A helical minibinder against a NifU domain-containing protein

The surface covered by the binder consists of a helix, its flanking loops and the neighboring strand edge of a NIF system FeS cluster assembly NifU C-terminal domain-containing protein from the Terrabacteria group. All structures and binding effects described here are computed, and none is measured.

Target sequence: MLLGMFEEPRIHRVEVSFVGTPPARRVERASGVSEVVIEGSTLRCLVCGSFQPFIEALGGHEVVDLTSVPVLSPARRTSPPVPRSGGDDDT

Starting sequence of the 94-residue binder: MSNKEFKKYAMREADYFLDIAEEFMREAPDDPKLVRQLKTLYSIVKAFRAKVTRMPDSENNKYEERRIEAEMEFFQQILEEFREEIEEELAEAQ

Co-folded model of the target and the binder:
């Protein structure tokens, strides 16, 4: 049984529609948020990891709709394996 | 699972999320920043319930079901994060 399960951080594509002007600056500053786009009363972005910083950035704004879908991109699975050489450094 | 059975499940989950969000606002510590965040969370959960309510009862739409499932996972995660924060602040405020 594997003791630890080290999964990559979840990335979600989030789209939020607001009653008024989206808080673009606060969202752009939020931890884990990237690729912020504003179109009228709609804000789109990527959220990596915890959603709490994103929700904090929306504080005081009334939301009409939110959609969230996971990003299905295979992470950097092609990264070179760390123990590629078999760990013969001890000698 | 039929589309009608899925909608029934999603409605039950949406009502549960809304109940939690309302309880958070009632129990929140005297922290204006946190209260503002919880009001936003409530608005988002309310919008989600409205979306689920609008789902067709009789049409099989697996794409929409997958989107709703992803949003339910989002709500489960964020509600747990806020619950932990509220409990921590309440413990500190004694």
């Amino acid at each position: 049984m594997l003791l630890g399960m080290f999964e990559e951080p979840r990335i979600h594509r989030v789209e939020v529609s607001f009653v008024g002007t989206p808080p673009a600056r606060r969202v752009e500053r939020a931890s884990g948020v990237s690729e912020v786009v504003i179109e009228g009363s709609t804000l789109r972005c990527l959220v990596c990891g915890s959603f709490q910083p994103f929700i904090e950035a929306l504080g005081g704004h009334e939301v009409v709709d939110l959609t969230s879908v996971p990003v299905l991109s295979p992470a950097r699975r092609t990264s070179p394996p760390v123990p590629r050489s078999g760990g013969d450094d001890d000698t | 699972m039929s589309n009608k059975e899925f909608k029934k499940y999603a409605m039950r989950e949406a009502d549960y999320f809304l109940d939690i969000a309302e309880e958070f606002m009632r129990e929140a510590p005297d922290d204006p920043k946190l209260v503002r965040q919880l009001k936003t969370l409530y608005s988002i959960v309310k919008a989600f319930r409205a979306k689920v309510t609008r789902m067709p009862d009789s049409e099989n739409n697996k794409y929409e079901e997958r989107r709703i499932e992803a949003e339910m996972e989002f709500f489960q995660q964020i509600l747990e994060e806020f619950r932990e924060e509220i409990e921590e602040e309440l413990a500190e405020a004694q």

The binder's second and third helices lie over a hydrophobic patch formed by target Phe51, Ile55, Leu58, Val63 and Leu66. Around it are polar target residues, including Ser50, Gln52, Glu56 and Asp65. Every mutation is in the binder, and each mutant is built on and compared with the baseline, the leading design at that point.

The first mutant, p.Glu81Asp, shortens a third-helix side chain that rests against target Ser50 and hydrogen-bonds to it. Placed in the baseline, it leaves predicted binding about where it was and is not kept. Asp81 only grazes target Ser50 and Gln52, but retaining the negative charge may compensate for the shorter reach.

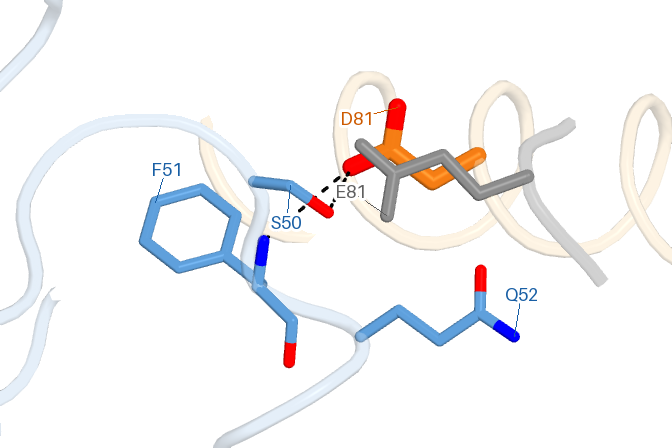
The p.Glu81Asp site beside target Ser50, Phe51 and Gln52, with the old side chain gray, the new one orange and target residues blue. Each close-up shows one of several predicted models, with close polar atoms joined by dashes; the text goes by what most predictions agree on, which may be fewer bonds.

Next door, p.Phe82Met replaces a ring lying against target Gln52 and Ile55. Predicted affinity goes up, and the mutant becomes the baseline. Met82 merely brushes target Gln52, while binder Thr40 gains a hydrogen bond to the backbone of target His61. A flexible chain may let the helices settle more comfortably than a rigid ring does.

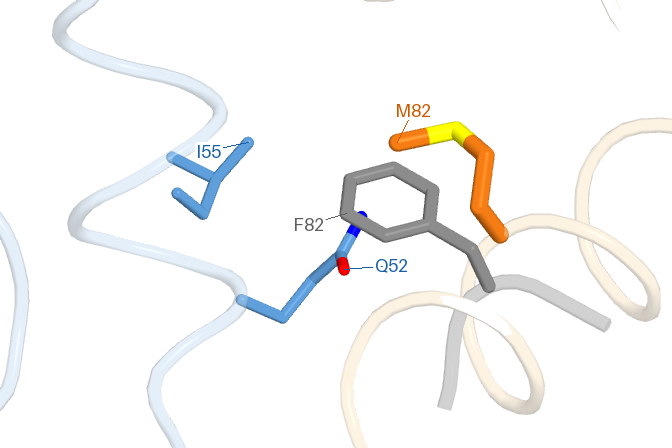
The p.Phe82Met site with target Gln52 and Ile55.

In p.Ser43Ile+p.Arg67Ile, the serine being replaced touches target Glu62 and hydrogen-bonds to the backbone of target Val63, while the arginine skims target Ser68 and Val69. In silico, the pair looks like a downgrade and is dropped. No reliable binding arrangement emerges. Losing the serine hydroxyl could matter, but the two effects cannot be separated.

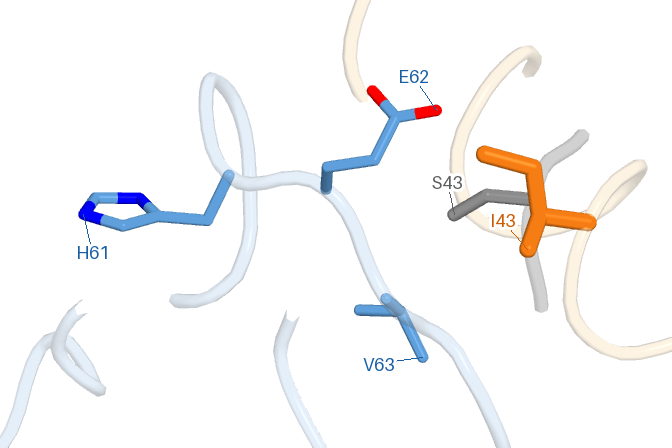
The p.Ser43Ile site with target His61, Glu62 and Val63.

The mutation p.Ile78Phe enlarges a third-helix residue seated on target Phe51 and Ile55. It shifts predicted binding unfavorably and is discarded. The ring keeps both partners and reaches target Gln52, but binder Thr40 loses its backbone bond and binder Arg36 nears the like-charged target Arg26. The added bulk probably disturbs the fit.

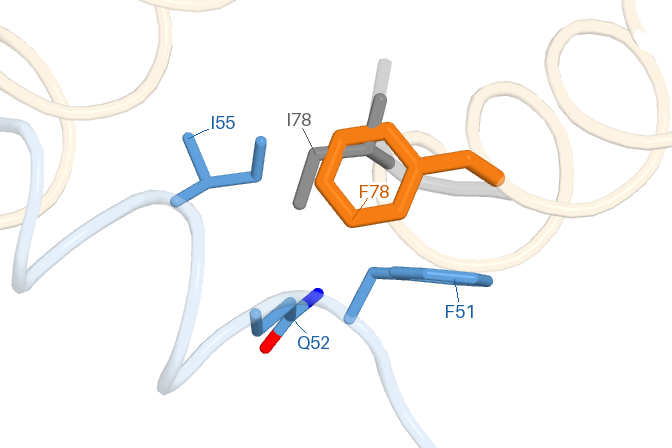
The p.Ile78Phe site with target Phe51, Gln52 and Ile55.

With p.Ile78His, the same contact with target Phe51 and Ile55 passes to a more polar ring. Predicted affinity falls, so isoleucine stays. The complex cannot be modelled with confidence; histidine plausibly suits this greasy patch in neither shape nor polarity.

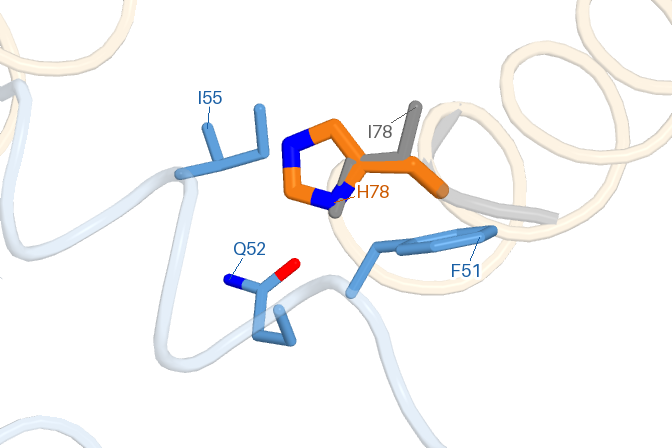
The p.Ile78His variant laid onto the earlier design's pose, with target Phe51, Gln52 and Ile55.

On the second helix, p.Ala47Val enlarges a residue in glancing contact with target Val64 and Asp65. The computed result is a wash, and the baseline stands. Val47 sits against target Val64, but binder Thr40 trades its bond to target His61 for contact with target Ile55, so gains and losses may cancel.

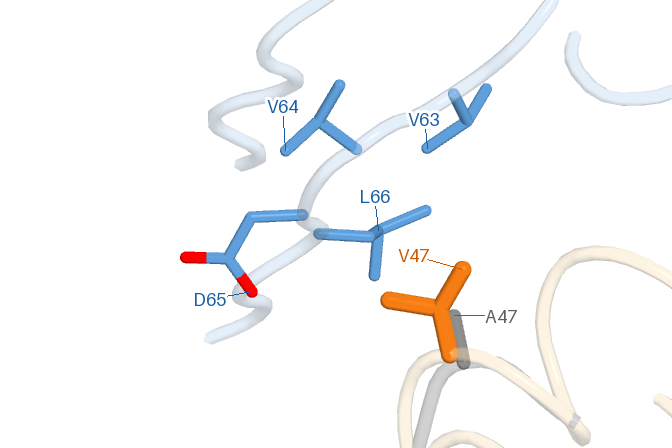
The p.Ala47Val site with target Val63, Val64, Asp65 and Leu66, the old binder laid onto the new pose.

The mutation p.Glu71Ser trims a third-helix side chain pressed against target Thr67 and Ser68. It shifts predicted binding strongly for the better and joins the baseline. Ser71 touches the strand only lightly, and the binder repositions: its Arg36 forms a salt bridge, and its Gln37 a hydrogen bond, with target Glu56. The long, charged glutamate probably obstructed this seating.

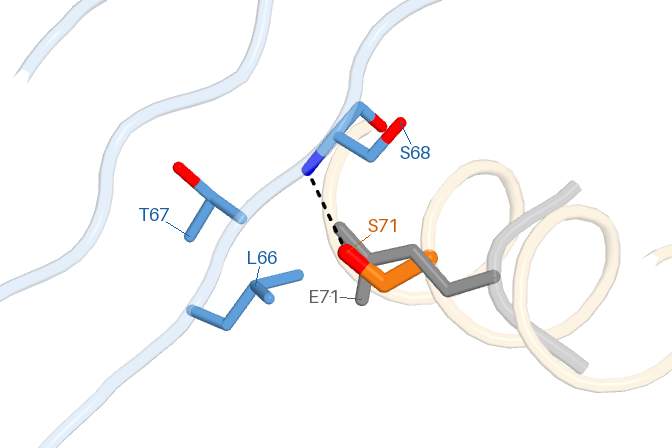
The p.Glu71Ser site with target Leu66, Thr67 and Ser68.

In p.Leu41Met, a branched second-helix residue resting on target Ile55 becomes unbranched. Predicted affinity drops, and leucine is retained. Met41 scarcely meets target Ile55, and binder Gln37 loses a hydrogen bond to target Gln52. Leucine's shape seems to fill this space better.

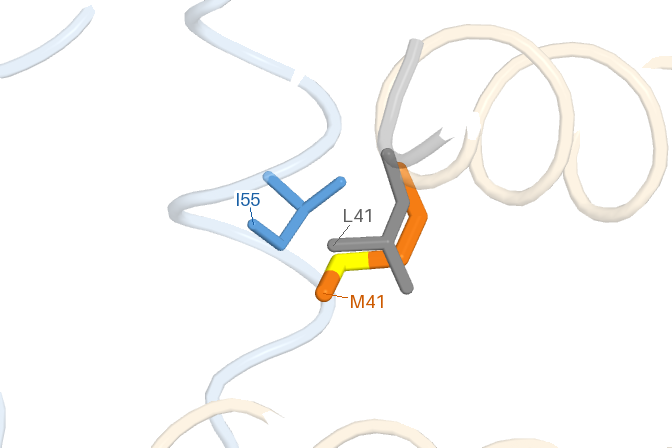
The p.Leu41Met site with target Ile55, the old binder laid onto the new pose.

The mutation p.Glu81Asn removes a carboxylate that now hydrogen-bonds to target Ser50 and the backbone of target Phe51. By computation this is a large downgrade, and it is set aside. Asn81 holds no lasting contact. Since the similarly sized aspartate was tolerated earlier, charge is the likely difference: these target residues lie at the start of a helix, where exposed backbone NH groups favor an anion.

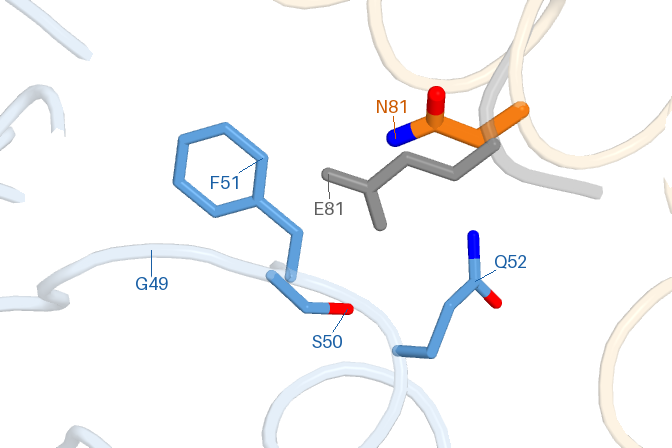
The p.Glu81Asn site with target Gly49, Ser50, Phe51 and Gln52.

On the second helix, p.Lys33His replaces a lysine that leans on target Glu56 and forms a salt bridge with it. Predicted binding hardly moves, and the baseline is unchanged. His33 touches and hydrogen-bonds to the same glutamate, apparently an adequate substitute, while binder Glu81 gains a salt bridge with target Arg10.

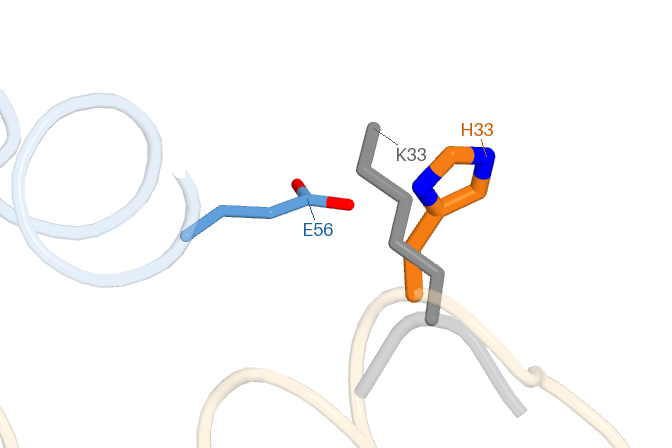
The p.Lys33His site with target Glu56.

The mutation p.Ala70Gly removes a third-helix methyl group that brushes target Ser68, Val69 and Pro70. Predicted affinity rises, and the mutation is carried forward. Gly70 only skims target Ser68, but the binder shifts, pairing its Arg67 with target Glu15 and bringing its Gln37 onto target Ile55. The extra room may outweigh glycine's usual cost to a helix.

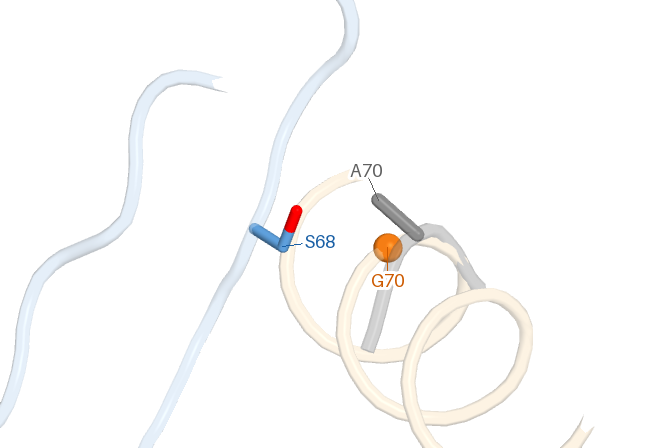
The p.Ala70Gly site with target Ser68, the old binder laid onto the new pose.

With p.Glu81Leu, hydrocarbon replaces a group bonded to target Ser50 and the backbones of target Phe51 and Gln52. In silico, this is a major downgrade, and glutamate stays. Leu81 makes only faint contact with target Ser50 and Gln52. Its side chain cannot accept hydrogen bonds, again suggesting that the helix end needs an acid.

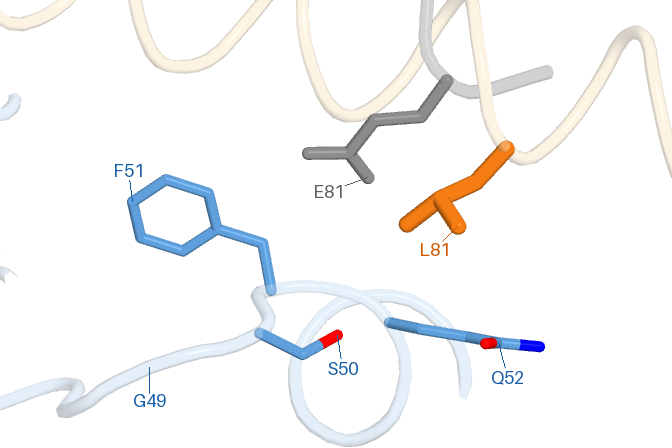
The p.Glu81Leu site with target Gly49, Ser50, Phe51 and Gln52.

The mutation p.Gln37Leu removes a second-helix amide that touches target Ile55 and hydrogen-bonds to target Gln52 and Glu56. It leaves predicted binding much the same and is not adopted. Leu37 lies against those same residues, so nonpolar contact may offset the lost bonds.

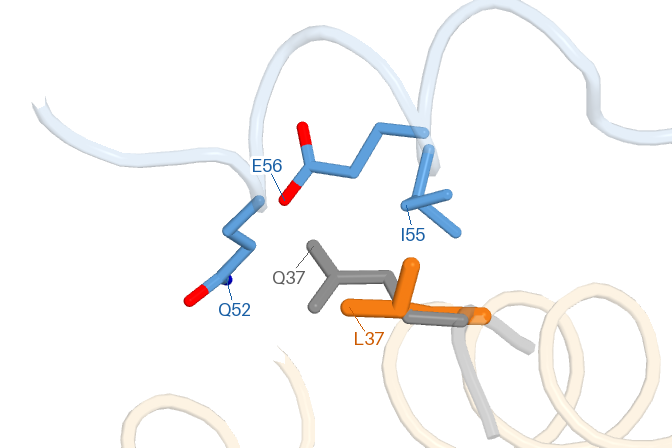
The p.Gln37Leu site with target Gln52, Ile55 and Glu56.

In p.Ser71Tyr+p.Gln76Ser, the outgoing serine hydrogen-bonds to the backbone of target Leu66, whereas the glutamine has no regular target partner. Predicted affinity falls sharply, and the pair is discarded. No dependable pose is found. Crowding by tyrosine would fit the earlier benefit of shrinking position 71, although neither mutation is tested alone.

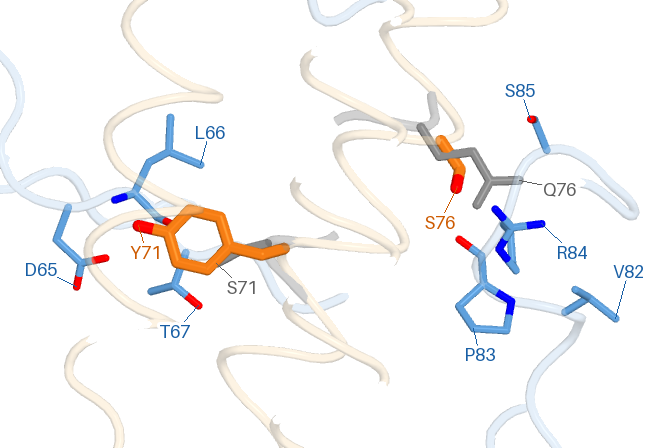
The p.Ser71Tyr+p.Gln76Ser variant laid onto the earlier design's pose, with target Asp65, Leu66, Thr67 and Val82 through Ser85.

The mutation p.Ile78Trp puts a double ring where isoleucine contacts target Phe51, Gln52 and Ile55. The calculation shows a severe downgrade, and the baseline holds. Trp78 retains only target Ile55, and the displaced binder loses the salt bridge from its Arg36 to target Glu56. As with the other rings, a shape mismatch is likely.

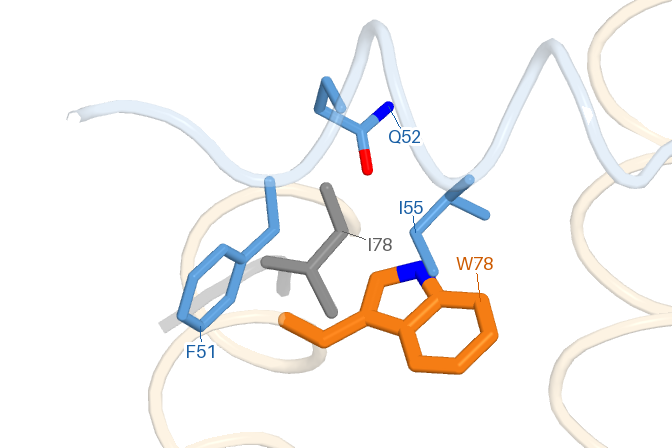
The p.Ile78Trp site with target Phe51, Gln52 and Ile55.

In p.Met82Gln, a residue now resting on target Gln52 becomes polar at similar length. Predicted binding shifts far in the unfavorable direction, so methionine remains. Gln82 hardly reaches target Gln52, the binder moves, and its Lys33, Arg36 and Gln37 lose interactions with target Glu56. The position seems to need hydrophobic character as well as flexibility.

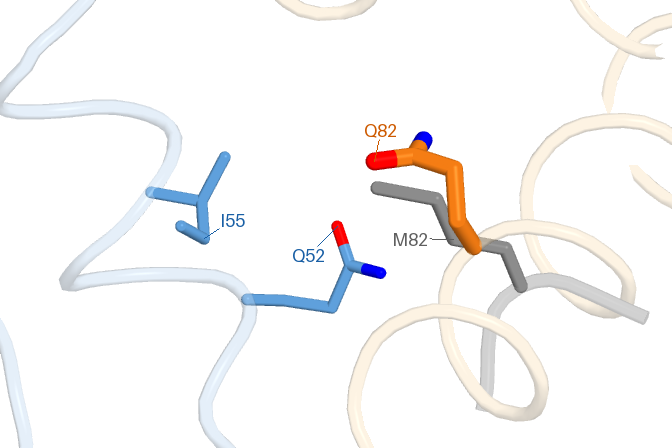
The p.Met82Gln site with target Gln52 and Ile55.

The mutant p.Ala47Val+p.Glu73Gln alters an alanine now against target Val64 and a glutamate grazing target Pro70. Predicted affinity increases, and both mutations enter the baseline. Val47 keeps its partner, and Gln73 lightly touches target His12 and Pro70. The binder shifts, with its Lys51 hydrogen-bonding to target Thr67 and the Leu66 backbone, and its Ser71 to the backbone of target Ser68. Closer pairing with the strand may explain the gain. Valine alone was neutral on an earlier baseline, so neither mutation can take sole credit.

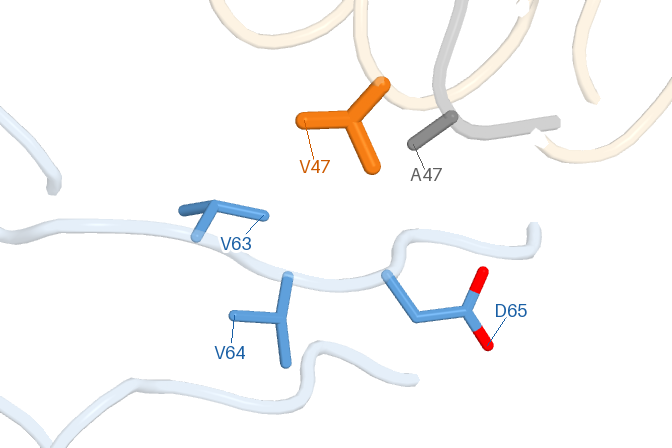
The p.Ala47Val site with target Val63, Val64 and Asp65.

The mutation p.Gln37Glu puts a charge on the side chain that hydrogen-bonds to target Gln52 and Glu56. Checked in silico, it looks about even and is not kept. Glu37 preserves the bond to target Gln52 but sits near the like-charged target Glu56. The contacts do not explain why this costs so little.

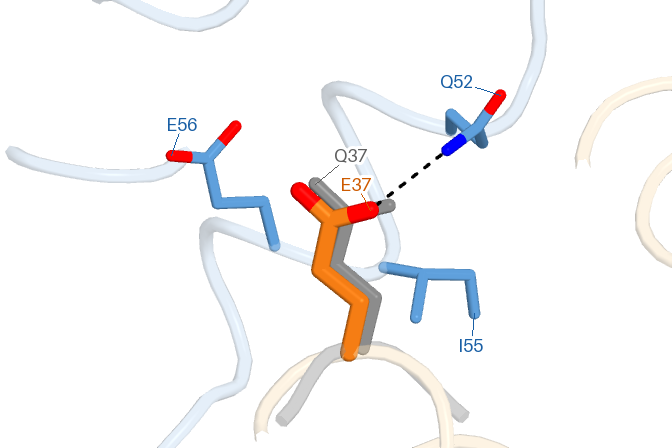
The p.Gln37Glu site with target Gln52, Ile55 and Glu56.

The best design overall is p.Ala47Val+p.Ala70Gly+p.Glu71Ser+p.Glu73Gln+p.Phe82Met. It is predicted to bind far better than the starting design, with a confidently modelled interface.

Final sequence: MSNKEFKKYAMREADYFLDIAEEFMREAPDDPKLVRQLKTLYSIVKVFRAKVTRMPDSENNKYEERRIEGSMQFFQQILEEMREEIEEELAEAQ

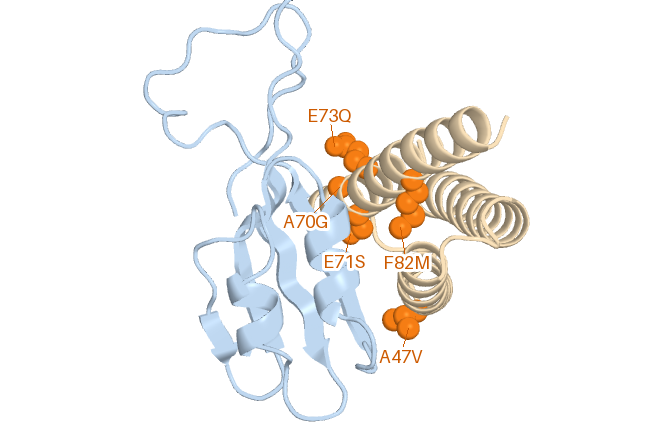
The whole final complex, with the target pale blue, the binder pale orange and side chains that differ from the start as orange spheres.

Against this target, the predictions favor a closely fitted hydrophobic center. Binder Ile78 covers target Phe51 and Ile55, and every ring tried there fares worse. Binder position 41 prefers leucine to methionine, while position 82 prefers methionine to phenylalanine or glutamine. Binder Thr40, Ile44, Phe74 and Phe75 complete the center, although no mutant tests them.

At the start of the target helix, the predictions favor an acid at binder position 81 and disfavor asparagine or leucine. Along the target strand, they favor small residues at binder positions 70 and 71, with binder Lys51 and Ser71 bonding to the backbone; bulk at 70 or 71 appears best avoided. Binder positions 33 and 37, facing target Glu56, accept each substitution tried with little predicted change.